# Designing a minibinder against a DUF5615 domain-containing protein

The target was a DUF5615 domain-containing protein from Chloroflexota, and the sequence used may represent just one domain of it.

Target sequence: MKEEDNKTPPKLLLDEHIWLYLAKLLREQGFDVTHVNEVDLVATPDNKIMEYAISKKMAVVTFNIKDYIPLAIQYVEDGKEHYGVVVSKELSRGELQKRVIKLLKNVTAEELMNSVRYL

The site had a largely nonpolar patch formed by the target's W19, Y21 and L25, flanked by K24 and E28. Beside it, a loop running from K89 to S92 led into a helix bearing R93, G94, E95, Q97, K98 and I101. The starting binder, 92 residues long, met this surface with helices 2, 3 and 4 and the loop after helix 3.

Starting binder: MSLFERYKKLALSVLDDIIKNAKELSFVETAEKWDQIEEAIDELAKKDPEKAKQLMRIIGERQLNADVEEPEYTEEEREEYREYRRRRRRRQ

The two are predicted to dock like this:
Amino acid sequence: MKEEDNKTPPKLLLDEHIWLYLAKLLREQGFDVTHVNEVDLVATPDNKIMEYAISKKMAVVTFNIKDYIPLAIQYVEDGKEHYGVVVSKELSRGELQKRVIKLLKNVTAEELMNSVRYL
Amino acid sequence: MSLFERYKKLALSVLDDIIKNAKELSFVETAEKWDQIEEAIDELAKKDPEKAKQLMRIIGERQLNADVEEPEYTEEEREEYREYRRRRRRRQ
């Protein structure tokens, strides 16, 4: 059991359709949030985004429910671990900020590991 | 008024309009207004990056503290939003 991870907010990787400024706003508030644009992963296949997120111990946040839910299921079937997948339908930028902050404040990295959550 | 105060006034005016009219604005109209806020921040950043960071914090805090309920958007409105985002990306 990782005692420190029980209280640690998840690290987030926002996919290319998520508001770019959200990563900057959340970092100014002390959260560990990266956008794929900031690490040159725009136009990158979803499986490669997932591999990158895992290498950095990040959960993926995406509006692409259709592609990411099957991908997460594949990980479970293959016995592979991931650090979380968070999905949503498209939200306005203000609502997106509220829900992501709520996630960051109420769900630990350990709780999000190997799970799929809706915002 | 200072440069920072002019950009702050503009950005907060737009944000307050979003907050006050959340139930009446379409998804695309709300997105267009957020684009105006971001443009103000980006323009300020070209001249004073530290003040642009301060403005981002102010905007984020005001939005976070707003008691606003987003309407349930229809699939048609979501498709219009996706099309709007595709067009905006091409122009950039």

All structures and outcomes described here came from computation, and none was measured in an experiment.

Trial 1. E38N/M56L/A66Q changed a glutamate that touched the target's W19, Y21 and R93, a methionine lying against its Y21 and L25, and an alanine whose backbone hydrogen-bonded to its K98. The combination was expected to reduce affinity greatly, and the starting design was kept. The variant could not be placed reliably on the target. Losing the charge that paired with R93 may have mattered, but the replacements could not be judged separately.

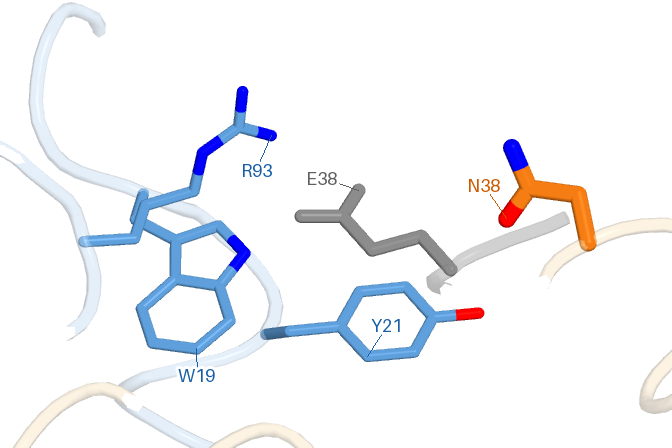
E38N, overlaid on the earlier pose near the target's W19, Y21 and R93, with the old side chain gray, the new one orange and target residues blue. Only one of the repeated predictions is pictured each time, with dashes for its possible hydrogen bonds; the discussion ignores those that don't recur across predictions.

Trial 2. M56L was tried alone, at the helix 3 position facing the target's Y21 and L25. It was expected to enhance affinity and became the best design so far. Leucine kept both contacts and also reached the target's K24, although the binder's A66 lost its backbone bond to K98. A compact, branched side chain probably fitted this patch better than flexible methionine.

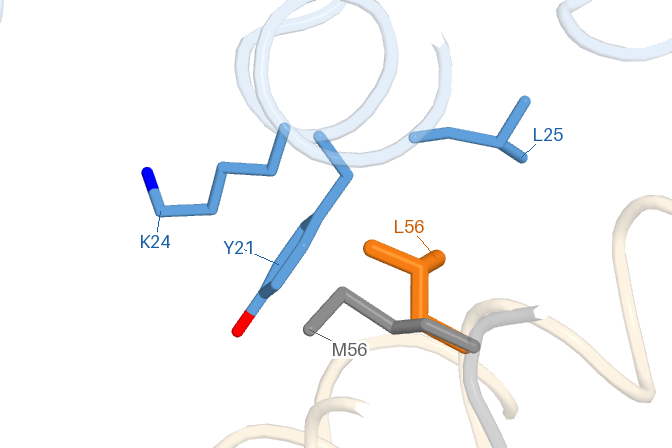
M56L with the target's Y21, K24 and L25.

Trial 3. A31E/E38Q/E70I replaced an alanine whose backbone bonded to the target's R93, the glutamate salt-bridged to that arginine, and a loop glutamate hydrogen-bonded to the target's S92 near E95. Lower affinity was expected, so the set was dropped. The binder's E31 gained a salt bridge to R93, but Q38 traded its own for a hydrogen bond, and I70 merely leaned on E95. The polar losses may have outweighed the gain.

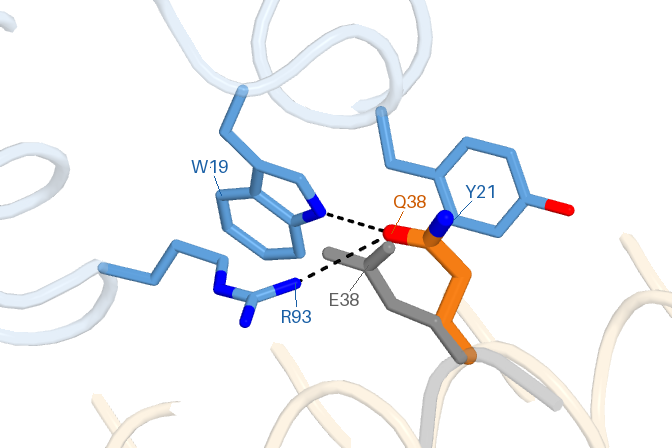
E38Q with the target's W19, Y21 and R93.

Trial 4. A31D altered only the alanine whose backbone bonded to the target's R93. This was expected to reduce affinity and was not adopted. The aspartate kept that bond and added a salt bridge to R93, but the binder took up a different pose. These favorable-looking contacts did not explain the result.

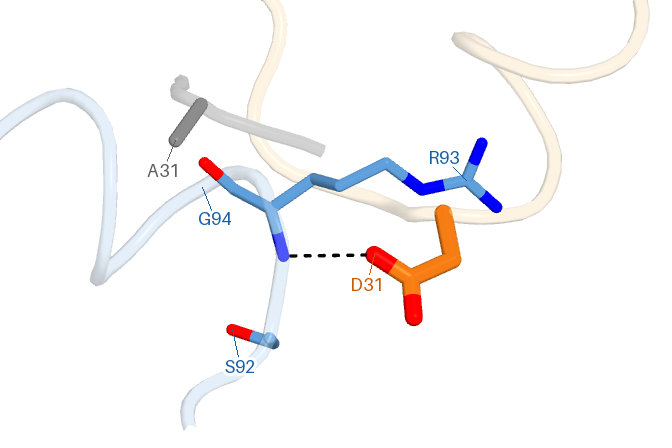
A31D near the target's S92, R93 and G94, with the old binder overlaid on the new pose.

Trial 5. E70Q/Y81R changed the glutamate bonded to the target's S92 and a helix 4 tyrosine resting on its E90. A large drop in affinity was expected, and the M56L design stayed ahead. The binder's R81 formed a salt bridge with E90 and its R85 reached the target's H17 backbone, but Q70 lost the bonds to S92 and R82 no longer nestled against E90. Removing the like-charge pairing with E95 apparently did not compensate.

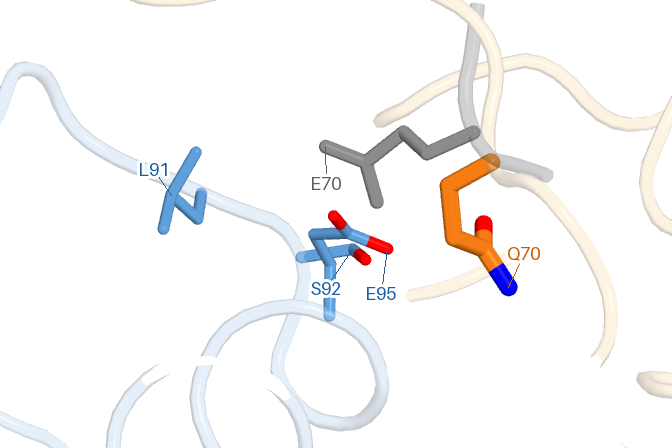
E70Q with the target's L91, S92 and E95.

Trial 6. A45E/L56R/Q63F involved an alanine with no lasting target contact, the leucine against the target's Y21, K24 and L25, and a glutamine over its G94. The variant was expected to reduce affinity sharply and was discarded. The binder's E45 only grazed Y21, F63 stayed over G94, and R56 retained just Y21. Elsewhere, its W34 left the target's W19, and E38 lost its bonds to W19 and R93. A charge in the nonpolar patch was a plausible, though unisolated, cause.

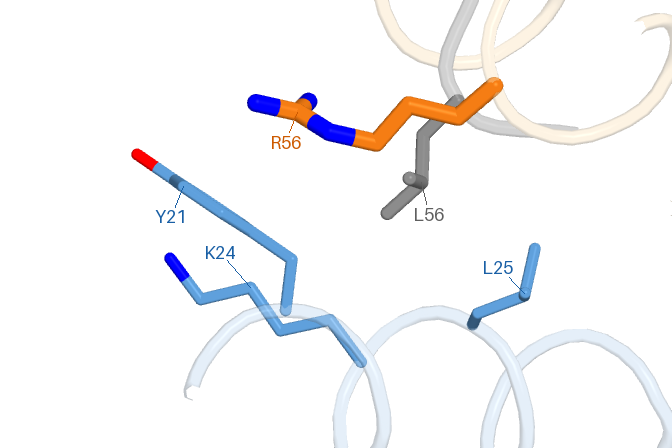
L56R with the target's Y21, K24 and L25.

Trial 7. Q36R/E38D/Q63F replaced a glutamine with no persistent target contact, the glutamate beside the target's W19, Y21 and R93, and the glutamine over its G94. Together they were expected to enhance affinity, giving a new best design so far. The binder's R36 made no regular contact, while D38 preserved the hydrogen bond to W19 and the salt bridge to R93. F63 covered G94, where the absence of a side chain could leave room for a flat ring. No single replacement could be credited.

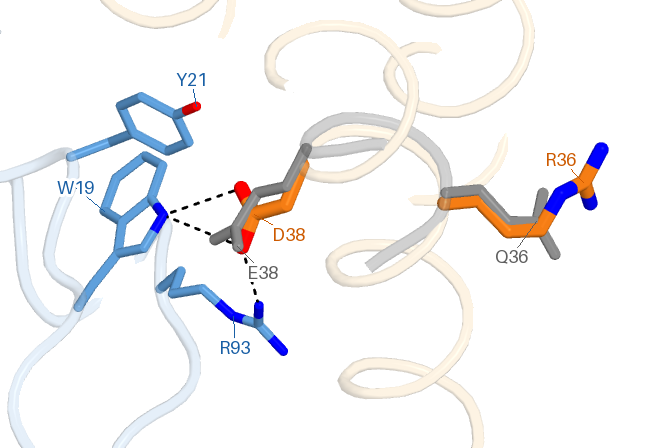
E38D and Q36R with the target's W19, Y21 and R93.

Trial 8. K53E/R78E reversed the charges of a lysine paired with the target's E28 and an arginine that lay along its K89 and bonded to the E90 backbone. Affinity was expected to fall, and neither was kept. The binder's E53 and E78 found salt bridges to K24 and K89, respectively. However, E53 sat near the like-charged E28, and both the binder's R78 and R82 contacts with E90 disappeared, probably a poor exchange.

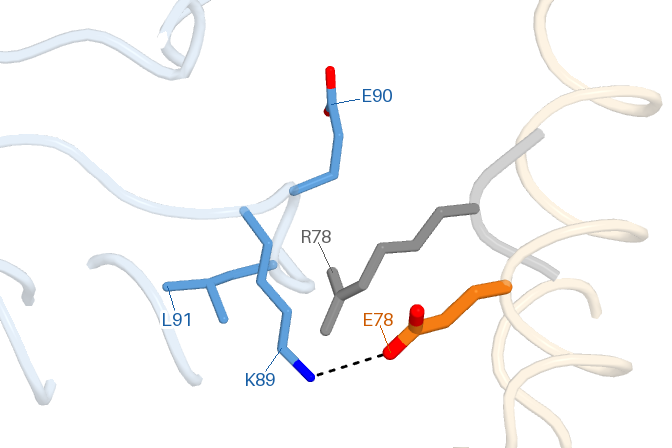
R78E with the target's K89, E90 and L91.

Trial 9. R78F changed the same arginine alone, beside the target's K89 and E90. The expected effect was reduced affinity, leaving the trial 7 design in place. The ring touched E90 but lost the backbone hydrogen bond and the K89 contact. As with glutamate, the missing hydrogen-bond donor offered a likely reason.

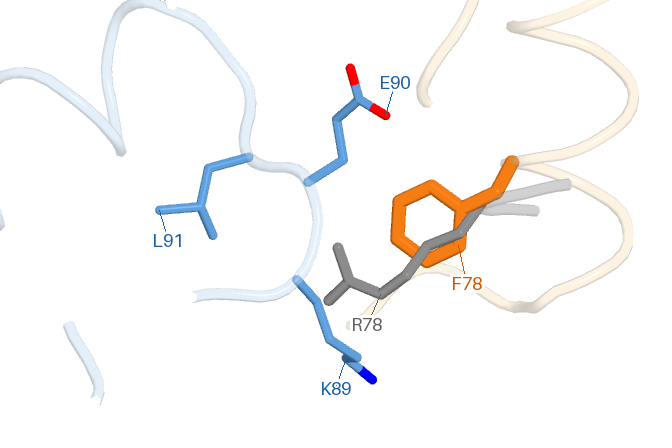
R78F with the target's K89, E90 and L91.

Trial 10. F27L/L64F/E70Q replaced a phenylalanine spanning the target's E90 to S92, a leucine against its Q97, K98 and I101, and the glutamate bonded to its S92. This set was expected to reduce affinity severely and was rejected. No dependable binding arrangement emerged. Shrinking one hydrophobic anchor while enlarging another may have spoiled the fit, but there were no contacts to check.

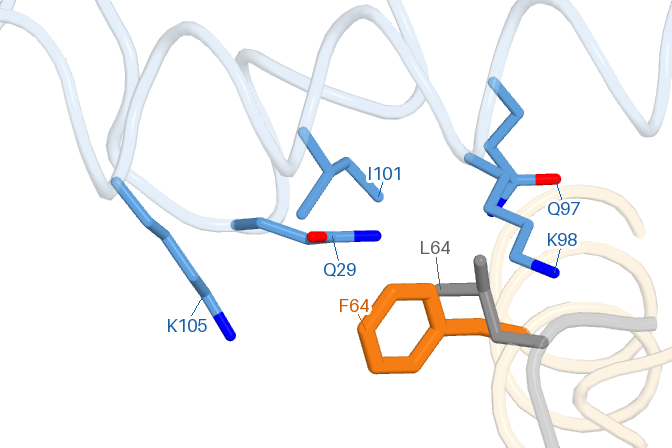
L64F with the target's Q29, Q97, K98, I101 and K105.

Trial 11. F63L changed only the ring covering the target's G94. It was expected to reduce affinity greatly, so phenylalanine stayed. Leucine touched G94 and Q97, yet the binder's W34 lost G94 and its L64 lost Q97 and K98. The broad, flat ring seemed to help seat its neighbors against the target helix.

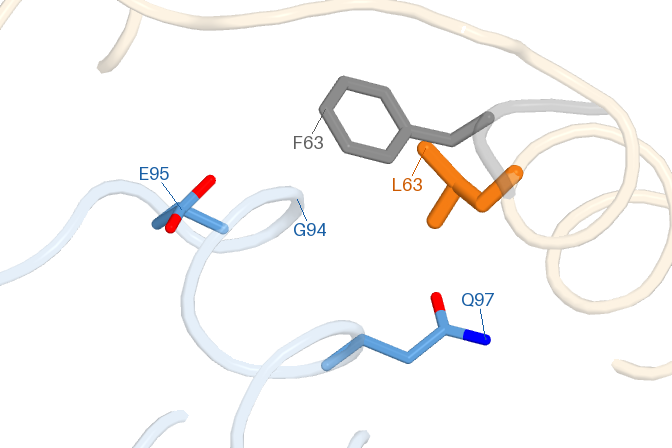
F63L with the target's G94, E95 and Q97.

Trial 12. L56R/Y81I replaced the leucine against the target's Y21, K24 and L25 and the tyrosine on its E90. Much lower affinity was expected, and the pair was abandoned. The binder's I81 still touched E90, and R56 kept Y21 and L25 but not K24. Its I41 also left Y21, and its R57 lost a salt bridge to the target's E28. Arginine again looked ill-suited to this patch, although Y81I may have contributed.

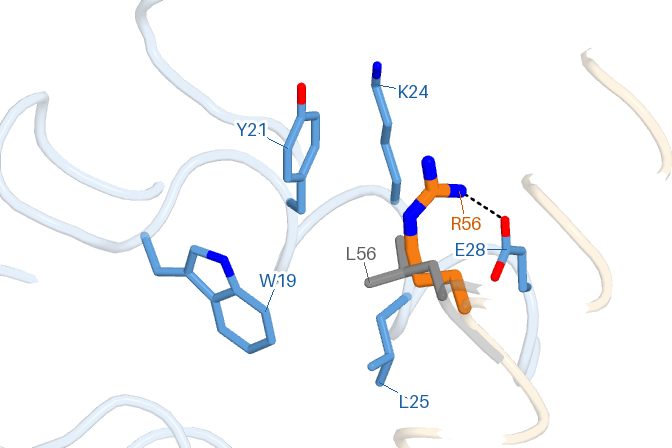
L56R with the target's W19, Y21, K24, L25 and E28.

Trial 13. F27P/G60N/L64D altered the phenylalanine on the target's E90 to S92, a glycine whose backbone bonded to its Q97, and the leucine against its Q97, K98 and I101. The changes were expected to reduce affinity drastically and were not retained. The model found no convincing pose. Proline could have disturbed helix 2, asparagine could have crowded a close approach, and aspartate removed a hydrophobic side chain.

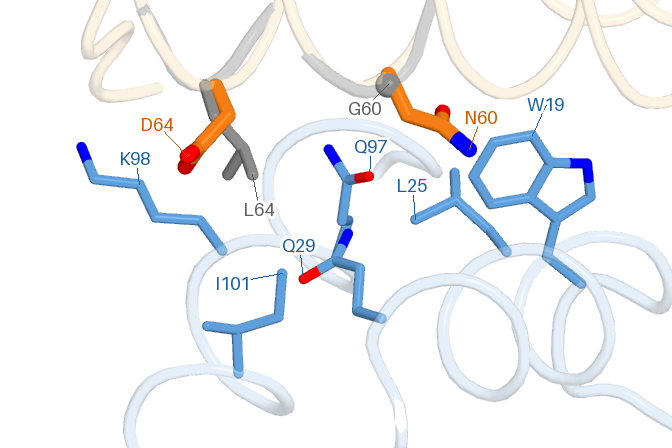
L64D and G60N, overlaid on the earlier pose near the target's W19, L25, Q29, Q97, K98 and I101.

Trial 14. K53S/L56F/G60K replaced the lysine paired with the target's E28, the leucine on its Y21 patch, and the glycine bonded to its Q97. A steep loss of affinity was expected, and the trial 7 design held. The binder's S53 hydrogen-bonded to E28, while F56 shifted from Y21 and K24 toward W19 and Q97. Its K60 reached the target's Q29, Q97 and I101 but lost the backbone bond. The added bulk may have pushed helix 3 out of position.

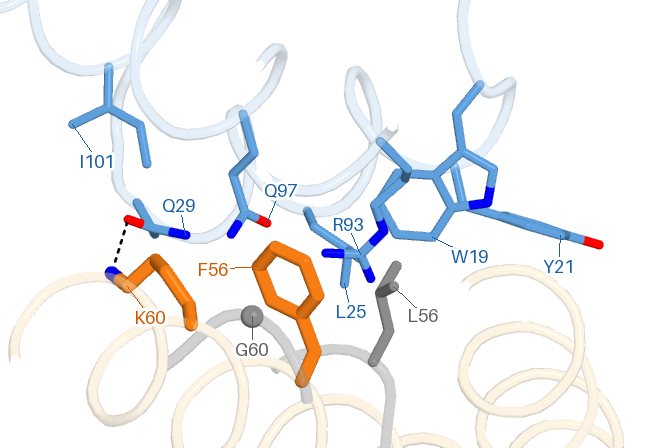
L56F and G60K with the target's W19, Y21, L25, Q29, R93, Q97 and I101.

Trial 15. D38E/L56M restored the starting residues in place of the aspartate by the target's W19, Y21 and R93 and the leucine by its Y21, K24 and L25. The reversal was expected to reduce affinity and was set aside. Both positions kept their partners, and methionine added the target's E28. However, the binder's F27, W34 and L64 lost E90, G94 and Q97, respectively. The shorter pair perhaps allowed closer seating, though only leucine had been tested alone.

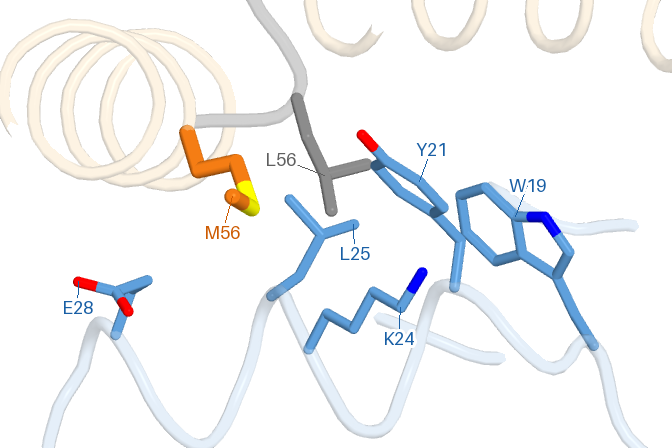
L56M with the target's W19, Y21, K24, L25 and E28.

Trial 16. D35A/K53R/E72G changed an aspartate paired with the target's R93, the lysine paired with its E28, and a loop glutamate with no stable target contact. Affinity was expected to suffer badly, so none was carried forward. The binder's A35 and G72 made no consistent contact, and R53 only brushed E28. The lost salt bridges were the likeliest explanation, though glycine might also have loosened the loop.

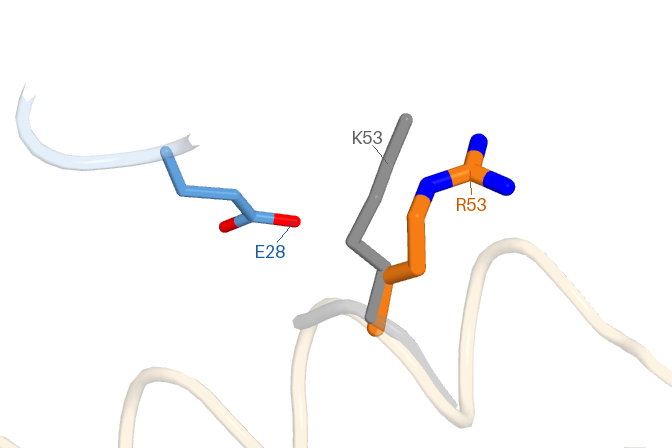
K53R with the target's E28.

Trial 17. A31D/V68Y replaced the alanine whose backbone bonded to the target's R93 and a loop valine whose backbone bonded to its K98. The pair was expected to enhance affinity and became the best design so far. Both backbone bonds survived, D31 added a salt bridge to R93, and Y68 hydrogen-bonded to the target's S92. The binder's F63 also reached E95, while its D67 lost a salt bridge to K98. Since A31D alone had fared worse on an earlier design, its value may depend on the tyrosine or the trial 7 changes.

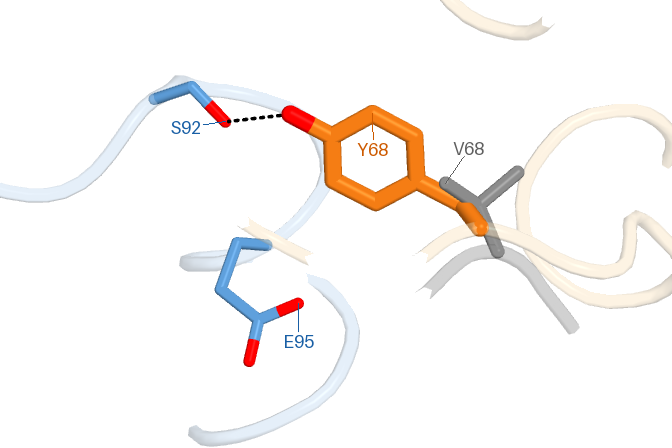
V68Y with the target's S92 and E95.

The trial 17 design was the best overall, carrying A31D/Q36R/E38D/M56L/Q63F/V68Y. Its interface was modelled with confidence, and its predicted affinity was far above that of the start.

Final binder: MSLFERYKKLALSVLDDIIKNAKELSFVETDEKWDRIDEAIDELAKKDPEKAKQLLRIIGERFLNADYEEPEYTEEEREEYREYRRRRRRRQ

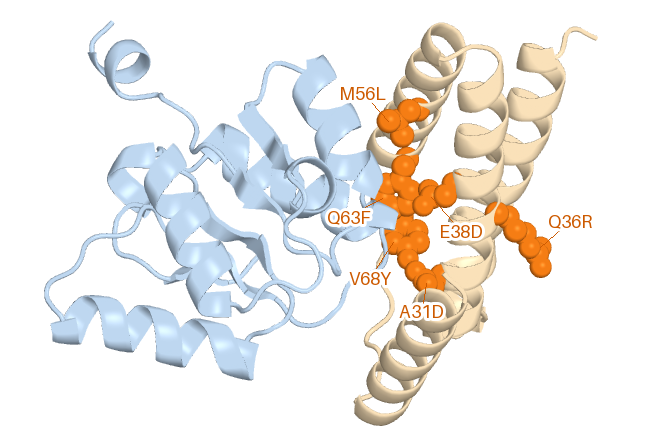
The final complex, with the target pale blue, the binder pale orange and side chains that differ from the start as orange spheres.

The predictions favored a binder with leucine at 56 against the target's Y21, K24 and L25, and phenylalanine at 63 over its G94. Single replacements supported both choices, as they did arginine at 78 bonding to the target's E90 backbone. Evidence from combined changes favored acidic residues at 35 and 38 around the target's R93, with aspartate at 31 appearing in an improved design only alongside tyrosine at 68. It also favored glutamate at 70 bonding to the target's S92, lysine at 53 toward its E28, and keeping the binder's F27, G60, L64 and Y81. The binder's W34, I41, D42 and R82 also carried the interface but were never varied. The predictions argued against charge or extra bulk at 56, a larger residue at 60, and new salt bridges gained at the cost of established hydrogen bonds and close packing.